The target is an ADF-H domain-containing protein from Neoptera.

Target sequence: MTSNNMCDIKDDVKDALKEFRFRKNPKNAALLLKVDREKQKICVDELIENVQIEELQDIIPEHEPRYIIYTYKMEHSDGRISYPMCFIFYTPSNIQMELQVLYAGMKLVLQREAGLTRVYEVRELEELTEDWLKEKLSR

Starting minibinder sequence: SIQARIEDLERQHRRAKRQALEKVAEKAAAREAGDEAGRQRAQAEMKRLKREASSLEQQVLDLELSQ

Structure prediction before any mutation:
Amino acid sequence: MTSNNMCDIKDDVKDALKEFRFRKNPKNAALLLKVDREKQKICVDELIENVQIEELQDIIPEHEPRYIIYTYKMEHSDGRISYPMCFIFYTPSNIQMELQVLYAGMKLVLQREAGLTRVYEVRELEELTEDWLKEKLSR
Amino acid sequence: SIQARIEDLERQHRRAKRQALEKVAEKAAAREAGDEAGRQRAQAEMKRLKREASSLEQQVLDLELSQ
């Protein structure tokens, strides 16, 4: 099946993923990616430094899906600090099916290129909260 | 024309998004400085800019449907 003819991740996206993954900045940060509908290719939307996860609710358009790679500064109860990196798929339910299918179809290719195993989905921007993320990470 | 109006609205939307990103940076700087009043002002502006962006998105959709 050749339905994934968009499975080639562009070099600039690969570079952005690598740079984001190996940053020396220990702060919360987000790499937003979207699909260019005309070219049916994943592209970088924004790299946002020093961003709290709730702030993404005010940045991401409500009616467009997004792939979100988020680094969270996590303070553990024993005082240890870690920086888990998550892949979060924002997939609003009240959009055209064509757009939903396009993003769902490209999710796995991007997820593999990013090398991330913490994968979560949200349908409402209001779900993007620190409490939600901590709960997901506690599993 | 309708298309020219759509392009103008999309420019306004990109501007509002850019301004919101500037407020993220201002909010982060206020956090690092311990400036709680500054943090709260930047947060309020982010929410205002989100409402503006949402309105612009709806206006584009309405015009596209009018065609």
């Amino acid at each position: 099946m050749t339905s994934n003819n968009m499975c080639d991740i562009k070099d600039d996206v690969k570079d952005a993923l690598k740079e984001f993954r190996f940053r020396k900045n220990p702060k919360n940060a987000a790499l937003l990616l979207k699909v260019d509908r005309e070219k049916q290719k994943i592209c970088v939307d924004e790299l946002i430094e020093n961003v709290q996860i709730e702030e993404l609710q005010d940045i991401i358009p409500e009616h467009e899906p997004r792939y979100i790679i988020y680094t969270y500064k996590m303070e553990h109860s024993d005082g240890r600090i870690s920086y888990p990196m998550c892949f979060i798929f924002y997939t609003p339910s009240n959009i055209q099916m064509e757009l939903q299918v396009l993003y769902a179809g490209m999710k796995l290719v991007l997820q593999r290129e990013a090398g991330l195993t913490r994968v979560y989905e949200v349908r409402e921007l209001e779900e993007l909260t620190e409490d939600w993320l901590k709960e997901k990470l506690s599993r | 024309s309708i298309q020219a109006r759509i392009e103008d609205l999309e420019r306004q939307h990109r501007r509002a998004k850019r301004q919101a990103l500037e407020k993220v940076a201002e909010k982060a700087a206020a956090r690092e400085a311990g400036d709680e009043a500054g943090r709260q002002r930047a947060q309020a502006e982010m929410k205002r800019l989100k409402r503006e962006a949402s309105s612009l998105e709806q206006q584009v959709l309405d015009l596209e449907l009018s065609q």

All structures and outcomes described here come from computation, not from experiment.

The first variant has arginine in place of Glu10, on the binder's first helix, and the result is a predicted loss. Glu10 has no steady partner, whereas the arginine forms a salt bridge with the target's Glu38. Binder Glu57 also comes close to the like-charged target Glu64, which may offset the new pairing.

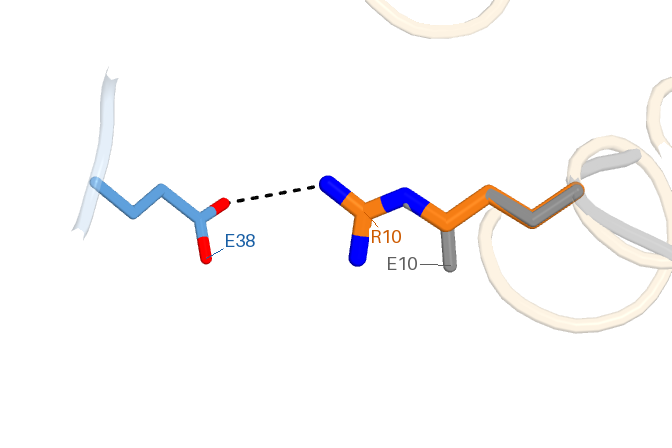
Arginine in place of Glu10 near target Glu38, with the old side chain gray, the new one orange and target residues blue. Each close-up shows one of several predicted models, with close polar atoms joined by dashes; a bond that most other predictions lack is treated as absent in the text.

Tyrosine in place of Lys17, glycine in place of Leu21 and leucine in place of Met46 bring a large predicted loss. No reliable pose emerges. In the starting design, Lys17 pairs with target Asp45, Leu21 rests on target Glu46, Ile48 and Ile59, and Met46, on the second helix, touches target Glu55. Glycine removes a hydrophobic side chain and tends to destabilize helices, but its share of the loss cannot be separated.

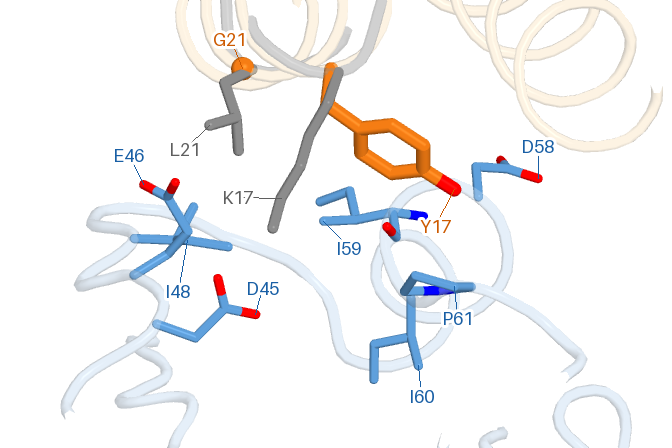
Tyrosine in place of Lys17 and glycine in place of Leu21, with target Asp45, Glu46, Ile48 and Ile59.

With threonine in place of Val24 and tyrosine in place of Arg31, the predicted loss is again large, and the binder's placement becomes uncertain. Val24 lies against target Val51 and Ile59, a greasy surface less suited to a hydroxyl group. Arg31 bonds to the backbone of target Asn50 and forms a salt bridge with Glu55 that tyrosine cannot supply.

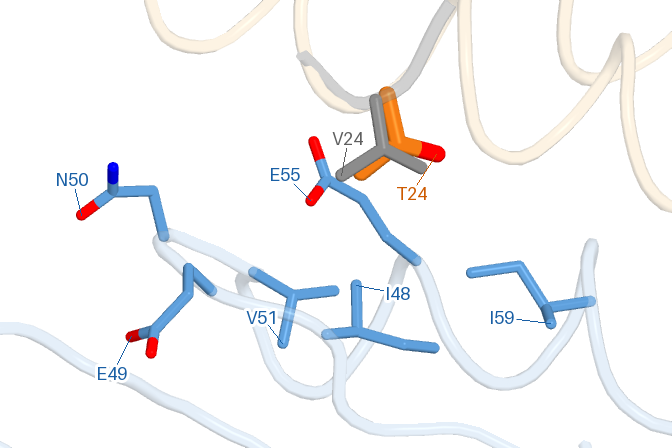
Threonine in place of Val24, near target Val51 and Ile59.

Methionine in place of Lys17, on its own, causes a large predicted loss. Methionine is similar in length but cannot keep the salt bridge to target Asp45, and the model finds no convincing pose. This acidic spot probably needs a polar partner.

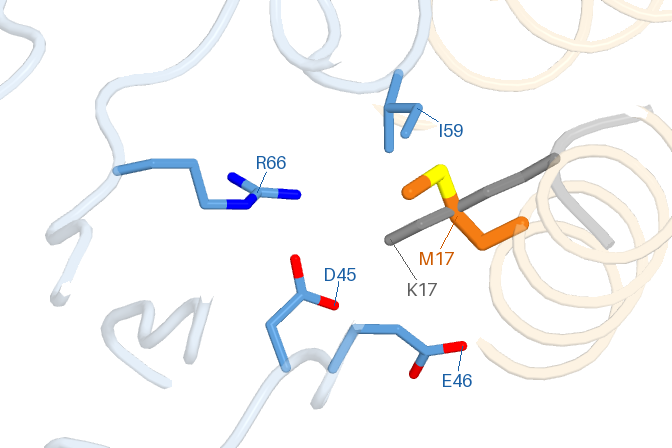
Methionine in place of Lys17, with target Asp45, Glu46, Ile59 and Arg66.

The next variant combines isoleucine in place of Ala28, lysine in place of Arg31 and arginine in place of Lys50, for a large predicted loss. Ala28 only grazes target Asn50, but Arg31 and Lys50 donate hydrogen bonds to the target backbone at Asn50 and Ile60, respectively. Both charges are preserved, so shape may matter, though without a dependable pose the cause stays open.

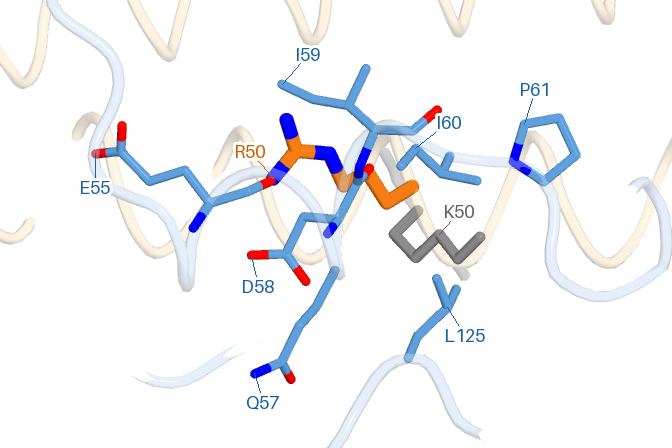
Arginine in place of Lys50, near target Asp58, Ile59 and Ile60.

Arginine in place of Ala28 yields a large predicted gain. Where alanine hardly reaches the target, arginine hydrogen-bonds to the backbone of Asn50 and forms a salt bridge with Glu55. Its long reach and several donor groups appear to suit this site. The pose shifts, and binder Lys17 adds a salt bridge to target Glu46. This variant becomes the current lead.

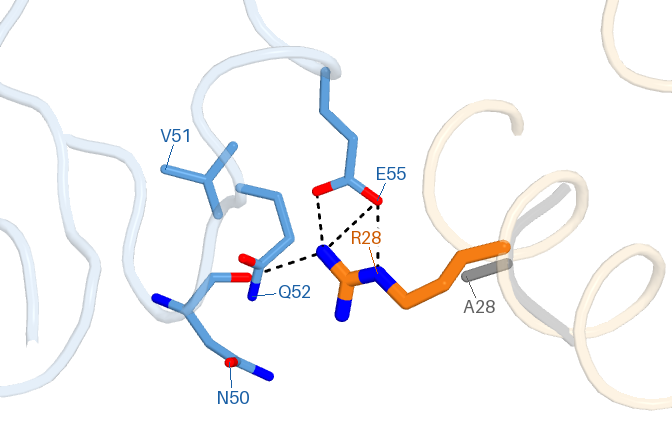
Arginine in place of Ala28, with target Asn50, Val51, Gln52 and Glu55.

A variant with arginine in place of Lys27, methionine in place of Arg28 and isoleucine in place of Leu65 shows a large predicted loss against the current lead. It has no well-defined pose. Arginine could in principle keep Lys27's salt bridge to target Asp58, and Leu65 merely brushes target Glu38, so the likeliest cause is the removal of Arg28's polar bonds.

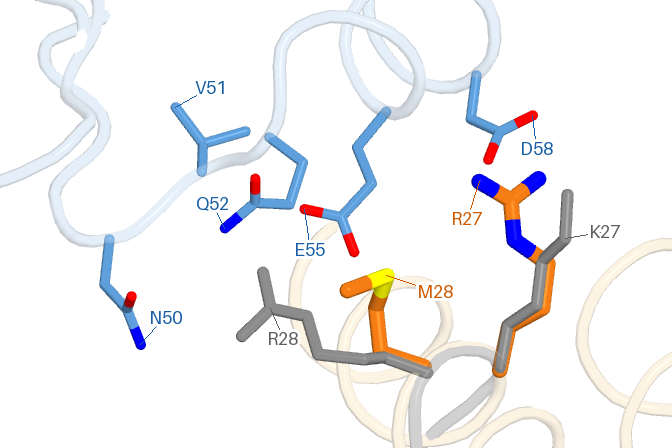
Methionine in place of Arg28 and arginine in place of Lys27, near target Asn50, Glu55 and Asp58.

A large predicted loss also follows from isoleucine in place of Val24, serine in place of Arg28 and asparagine in place of Leu61. Serine lacks the reach and charge of Arg28, isoleucine adds bulk against target Glu55 and Ile59, and asparagine gives up the hydrophobic side chain lying on target Arg37 and Glu38. Any of these could explain why the complex cannot be modelled reliably.

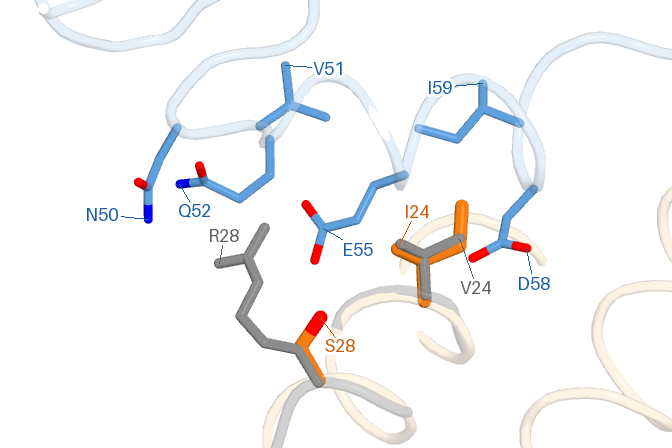
Serine in place of Arg28 and isoleucine in place of Val24, near target Asn50, Glu55 and Ile59.

Arginine in place of Lys27, phenylalanine in place of Arg31 and aspartate in place of Ser54 produce a large predicted loss. The salt bridge to target Asp58 survives, but Arg31's faint contact and Ser54's hydrogen bond to target Glu64 disappear, as does binder Leu61's packing. Repulsion between the new aspartate and that glutamate is a plausible contributor.

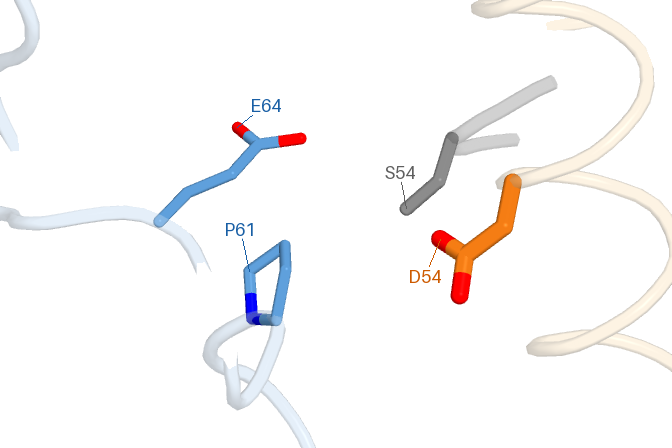
Aspartate in place of Ser54, with target Pro61 and Glu64.

Isoleucine in place of Leu21 and asparagine in place of Met46 give a predicted gain. Ile21 covers the same target residues, Glu46, Ile48 and Ile59, while Asn46 makes less contact with target Asp58 than methionine does. Binder Arg28 now settles against target Gln52 and Glu55, but other contacts lapse, so the source of the gain is unclear. Both mutations enter the current lead.

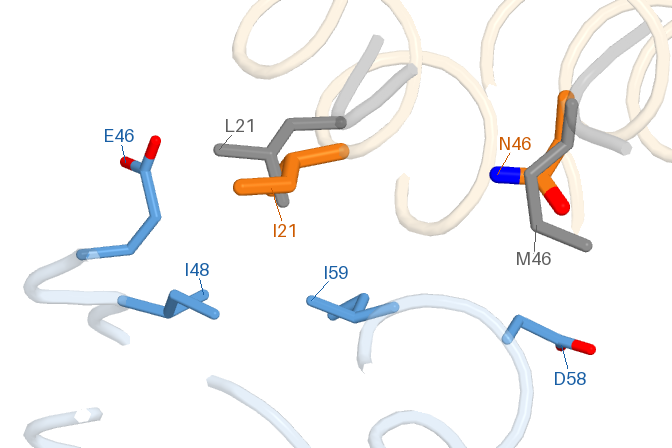
Isoleucine in place of Leu21 and asparagine in place of Met46, with target Glu46, Ile48, Asp58 and Ile59.

Lysine in place of Arg14 leaves the prediction essentially unchanged. Neither side chain holds a steady contact with the target, and the charge is the same. The current lead stands.

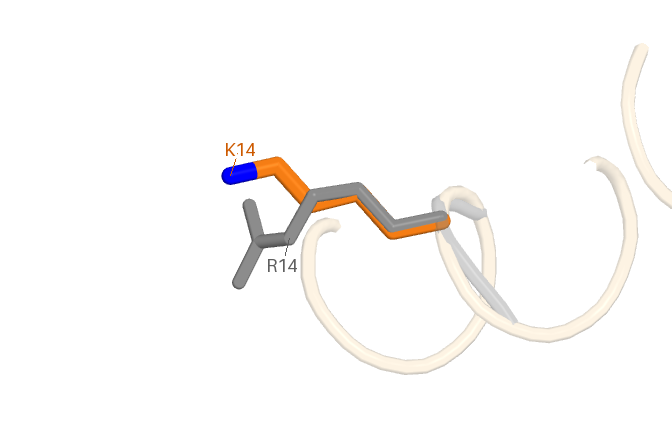
Lysine in place of Arg14, with no target residue near enough to draw.

Methionine in place of Ile21 and tyrosine in place of Glu64 make no appreciable predicted difference. Met21 keeps target Ile48 and Ile59 but leaves Glu46, while Tyr64 turns a like-charge encounter with target Glu38 into a packing contact. The effects may cancel, and neither mutation is kept.

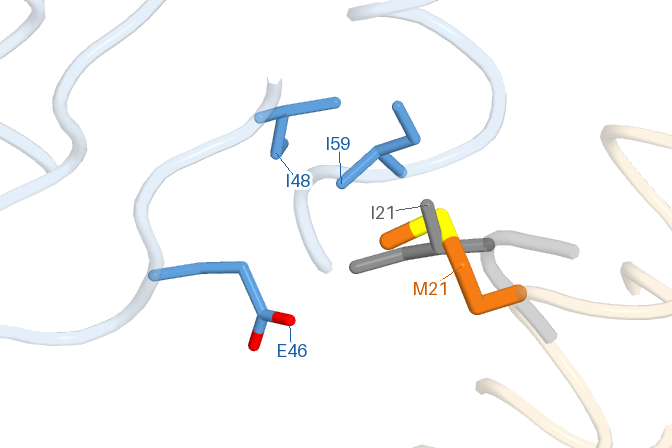
Methionine in place of Ile21, with target Glu46, Ile48 and Ile59.

For aspartate in place of Lys17, glycine in place of Arg28 and histidine in place of Lys50, the predicted loss is large. No trustworthy pose remains. Aspartate puts a negative charge where lysine pairs with target Asp45 and Glu46, glycine erases Arg28's bonds, and histidine may be too short to reach the backbone of target Asp58.

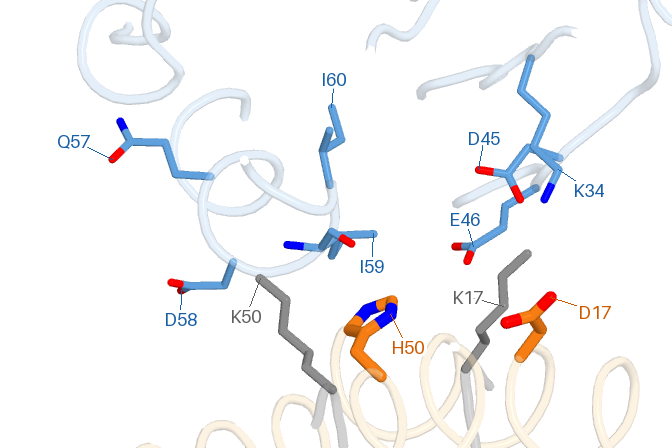
Histidine in place of Lys50 and aspartate in place of Lys17, near target Asp45, Glu46 and Asp58.

Histidine in place of Lys17 is predicted to be about neutral and is not adopted. Lysine's salt bridges go, along with its closeness to the positive target Lys34. In a shifted pose, histidine hydrogen-bonds to target Asp45 and lays its ring on Ile59 and Pro61, while binder Arg18 takes over target Glu46. A hydrogen bond to Asp45, which methionine could not donate, may therefore be enough here.

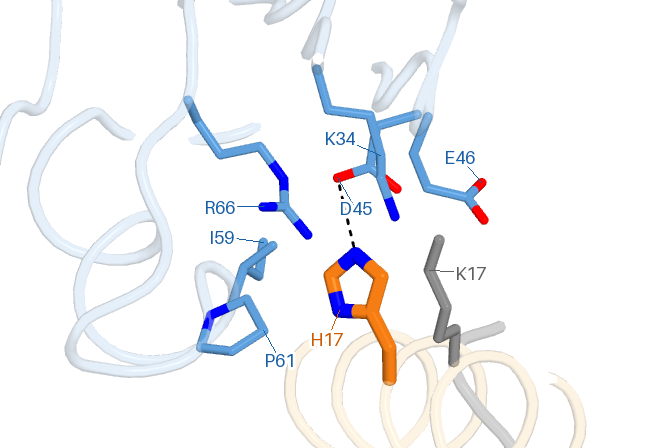
Histidine in place of Lys17, with target Lys34, Asp45, Glu46, Ile59 and Pro61.

Leucine in place of Lys17, tyrosine in place of Ile21 and glycine in place of Arg28 lead to a large predicted loss. The model cannot place the binder with confidence. The side chains bonding to target Asp45, Asn50 and Glu55 are gone, and tyrosine may crowd the target's Ile48 and Ile59.

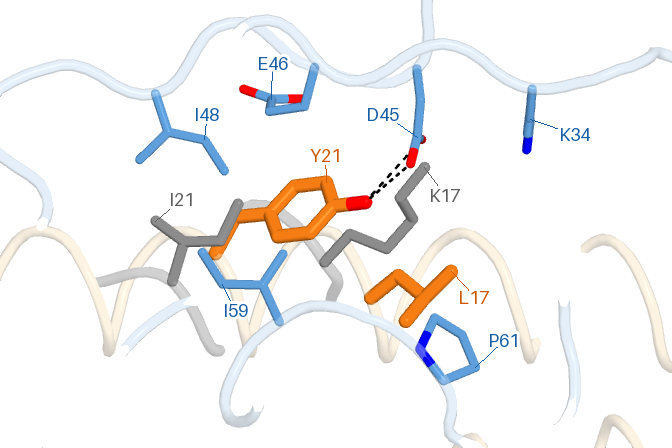
Tyrosine in place of Ile21 and leucine in place of Lys17, near target Asp45, Ile48 and Ile59.

A predicted gain comes from histidine in place of Lys17, leucine in place of Gln58 and arginine in place of Leu65. His17 bonds to target Asp45 and the backbone of Ile59. On the second helix, two previously idle positions engage, Leu58 against target His63 and Arg65 against target Gln96. The pose shifts, and binder Glu10 pairs with target Arg37. Since histidine alone is neutral, the gain probably depends on one or both second-helix mutations. All three pass into the current lead.

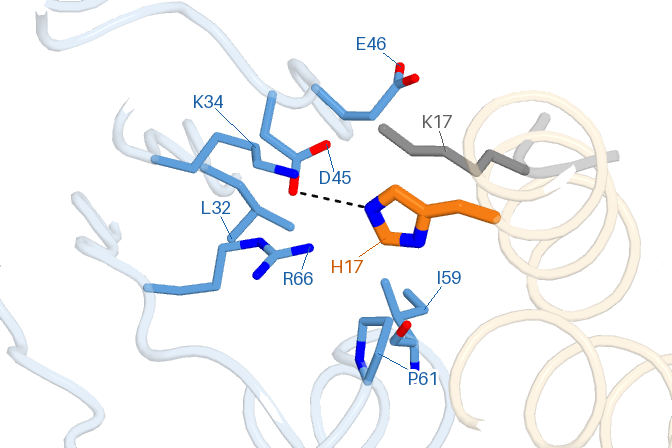
Histidine in place of Lys17, with target Asp45, Glu46, Ile59 and Pro61.

Glutamine in place of Arg5, lysine in place of Arg14 and arginine in place of Lys27 add a further predicted gain. Position 5 stays out of contact, Lys14 just reaches target Glu46, and Arg27 keeps the salt bridge to target Asp58. These small differences do not explain the result. The variant becomes the current lead.

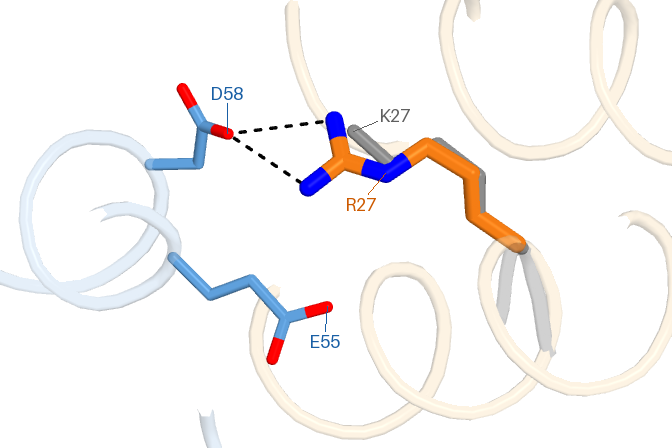
Arginine in place of Lys27, with target Glu55 and Asp58.

Serine in place of His13, valine in place of Ile21 and arginine in place of Glu57 result in a predicted loss. Serine loses histidine's contact with target Pro61, and the smaller valine retains only target Ile59. Arg57 still touches target His63 and Glu64, but forfeits the salt bridge to Arg66 and the bond to Glu64's backbone. The pose shifts, and binder His17 releases target Asp45. The mutations are not kept.

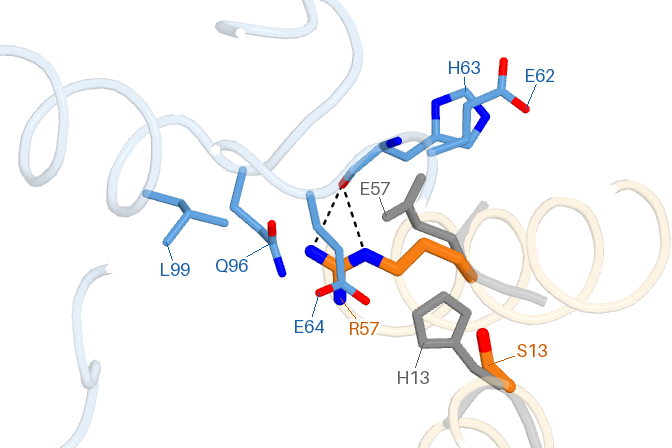
Arginine in place of Glu57 and serine in place of His13, near target Glu62, His63 and Glu64.

The best design overall is thus the current lead, a large predicted gain over the start with a confidently modelled interface. It carries Gln5, Lys14, His17, Ile21, Arg27, Arg28, Asn46, Leu58 and Arg65.

Final sequence: SIQAQIEDLERQHKRAHRQAIEKVAERRAAREAGDEAGRQRAQAENKRLKREASSLELQVLDLERSQ

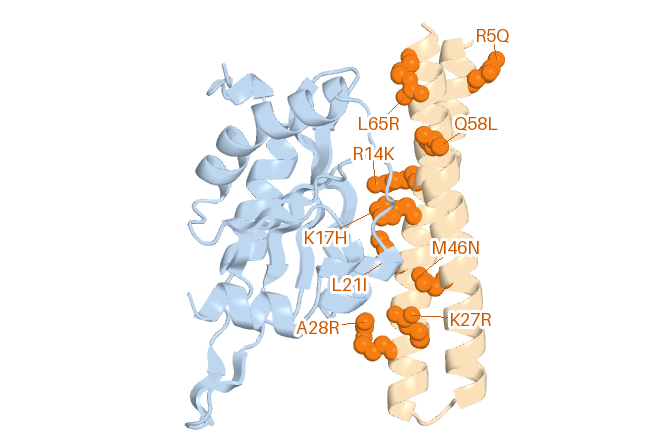
The final complex, with the target pale blue, the binder pale orange and side chains that differ from the start as orange spheres.

Against this target, the predictions favor a small hydrophobic center surrounded by partners for acidic side chains and backbone groups. On the binder's first helix, the best-supported choices are arginine at 28, reaching target Asn50 and Glu55, and lysine or histidine at 17, facing target Asp45. Between them, a medium-sized hydrophobic residue at 21 and valine at 24 cover the target's Ile48 and Ile59 patch. Basic residues at 18 and 27 meet target Glu46 and Asp58, and Glu10 meets target Arg37.

On the second helix, where no mutation is tested alone, the favored design uses Lys50 and Ser54 beside target Glu62, Glu57 against target Arg66 and the backbone of His63 and Glu64, leucines at 58 and 61 against target His63, and Arg65 against target Gln96. The predictions disfavor methionine at 17 and arginine at 10. On the weaker evidence of combined mutations, they also argue against other nonpolar or acidic residues at 17, replacing Arg28, very small or aromatic residues at 21, aspartate at 54 and reversing the charge at 57.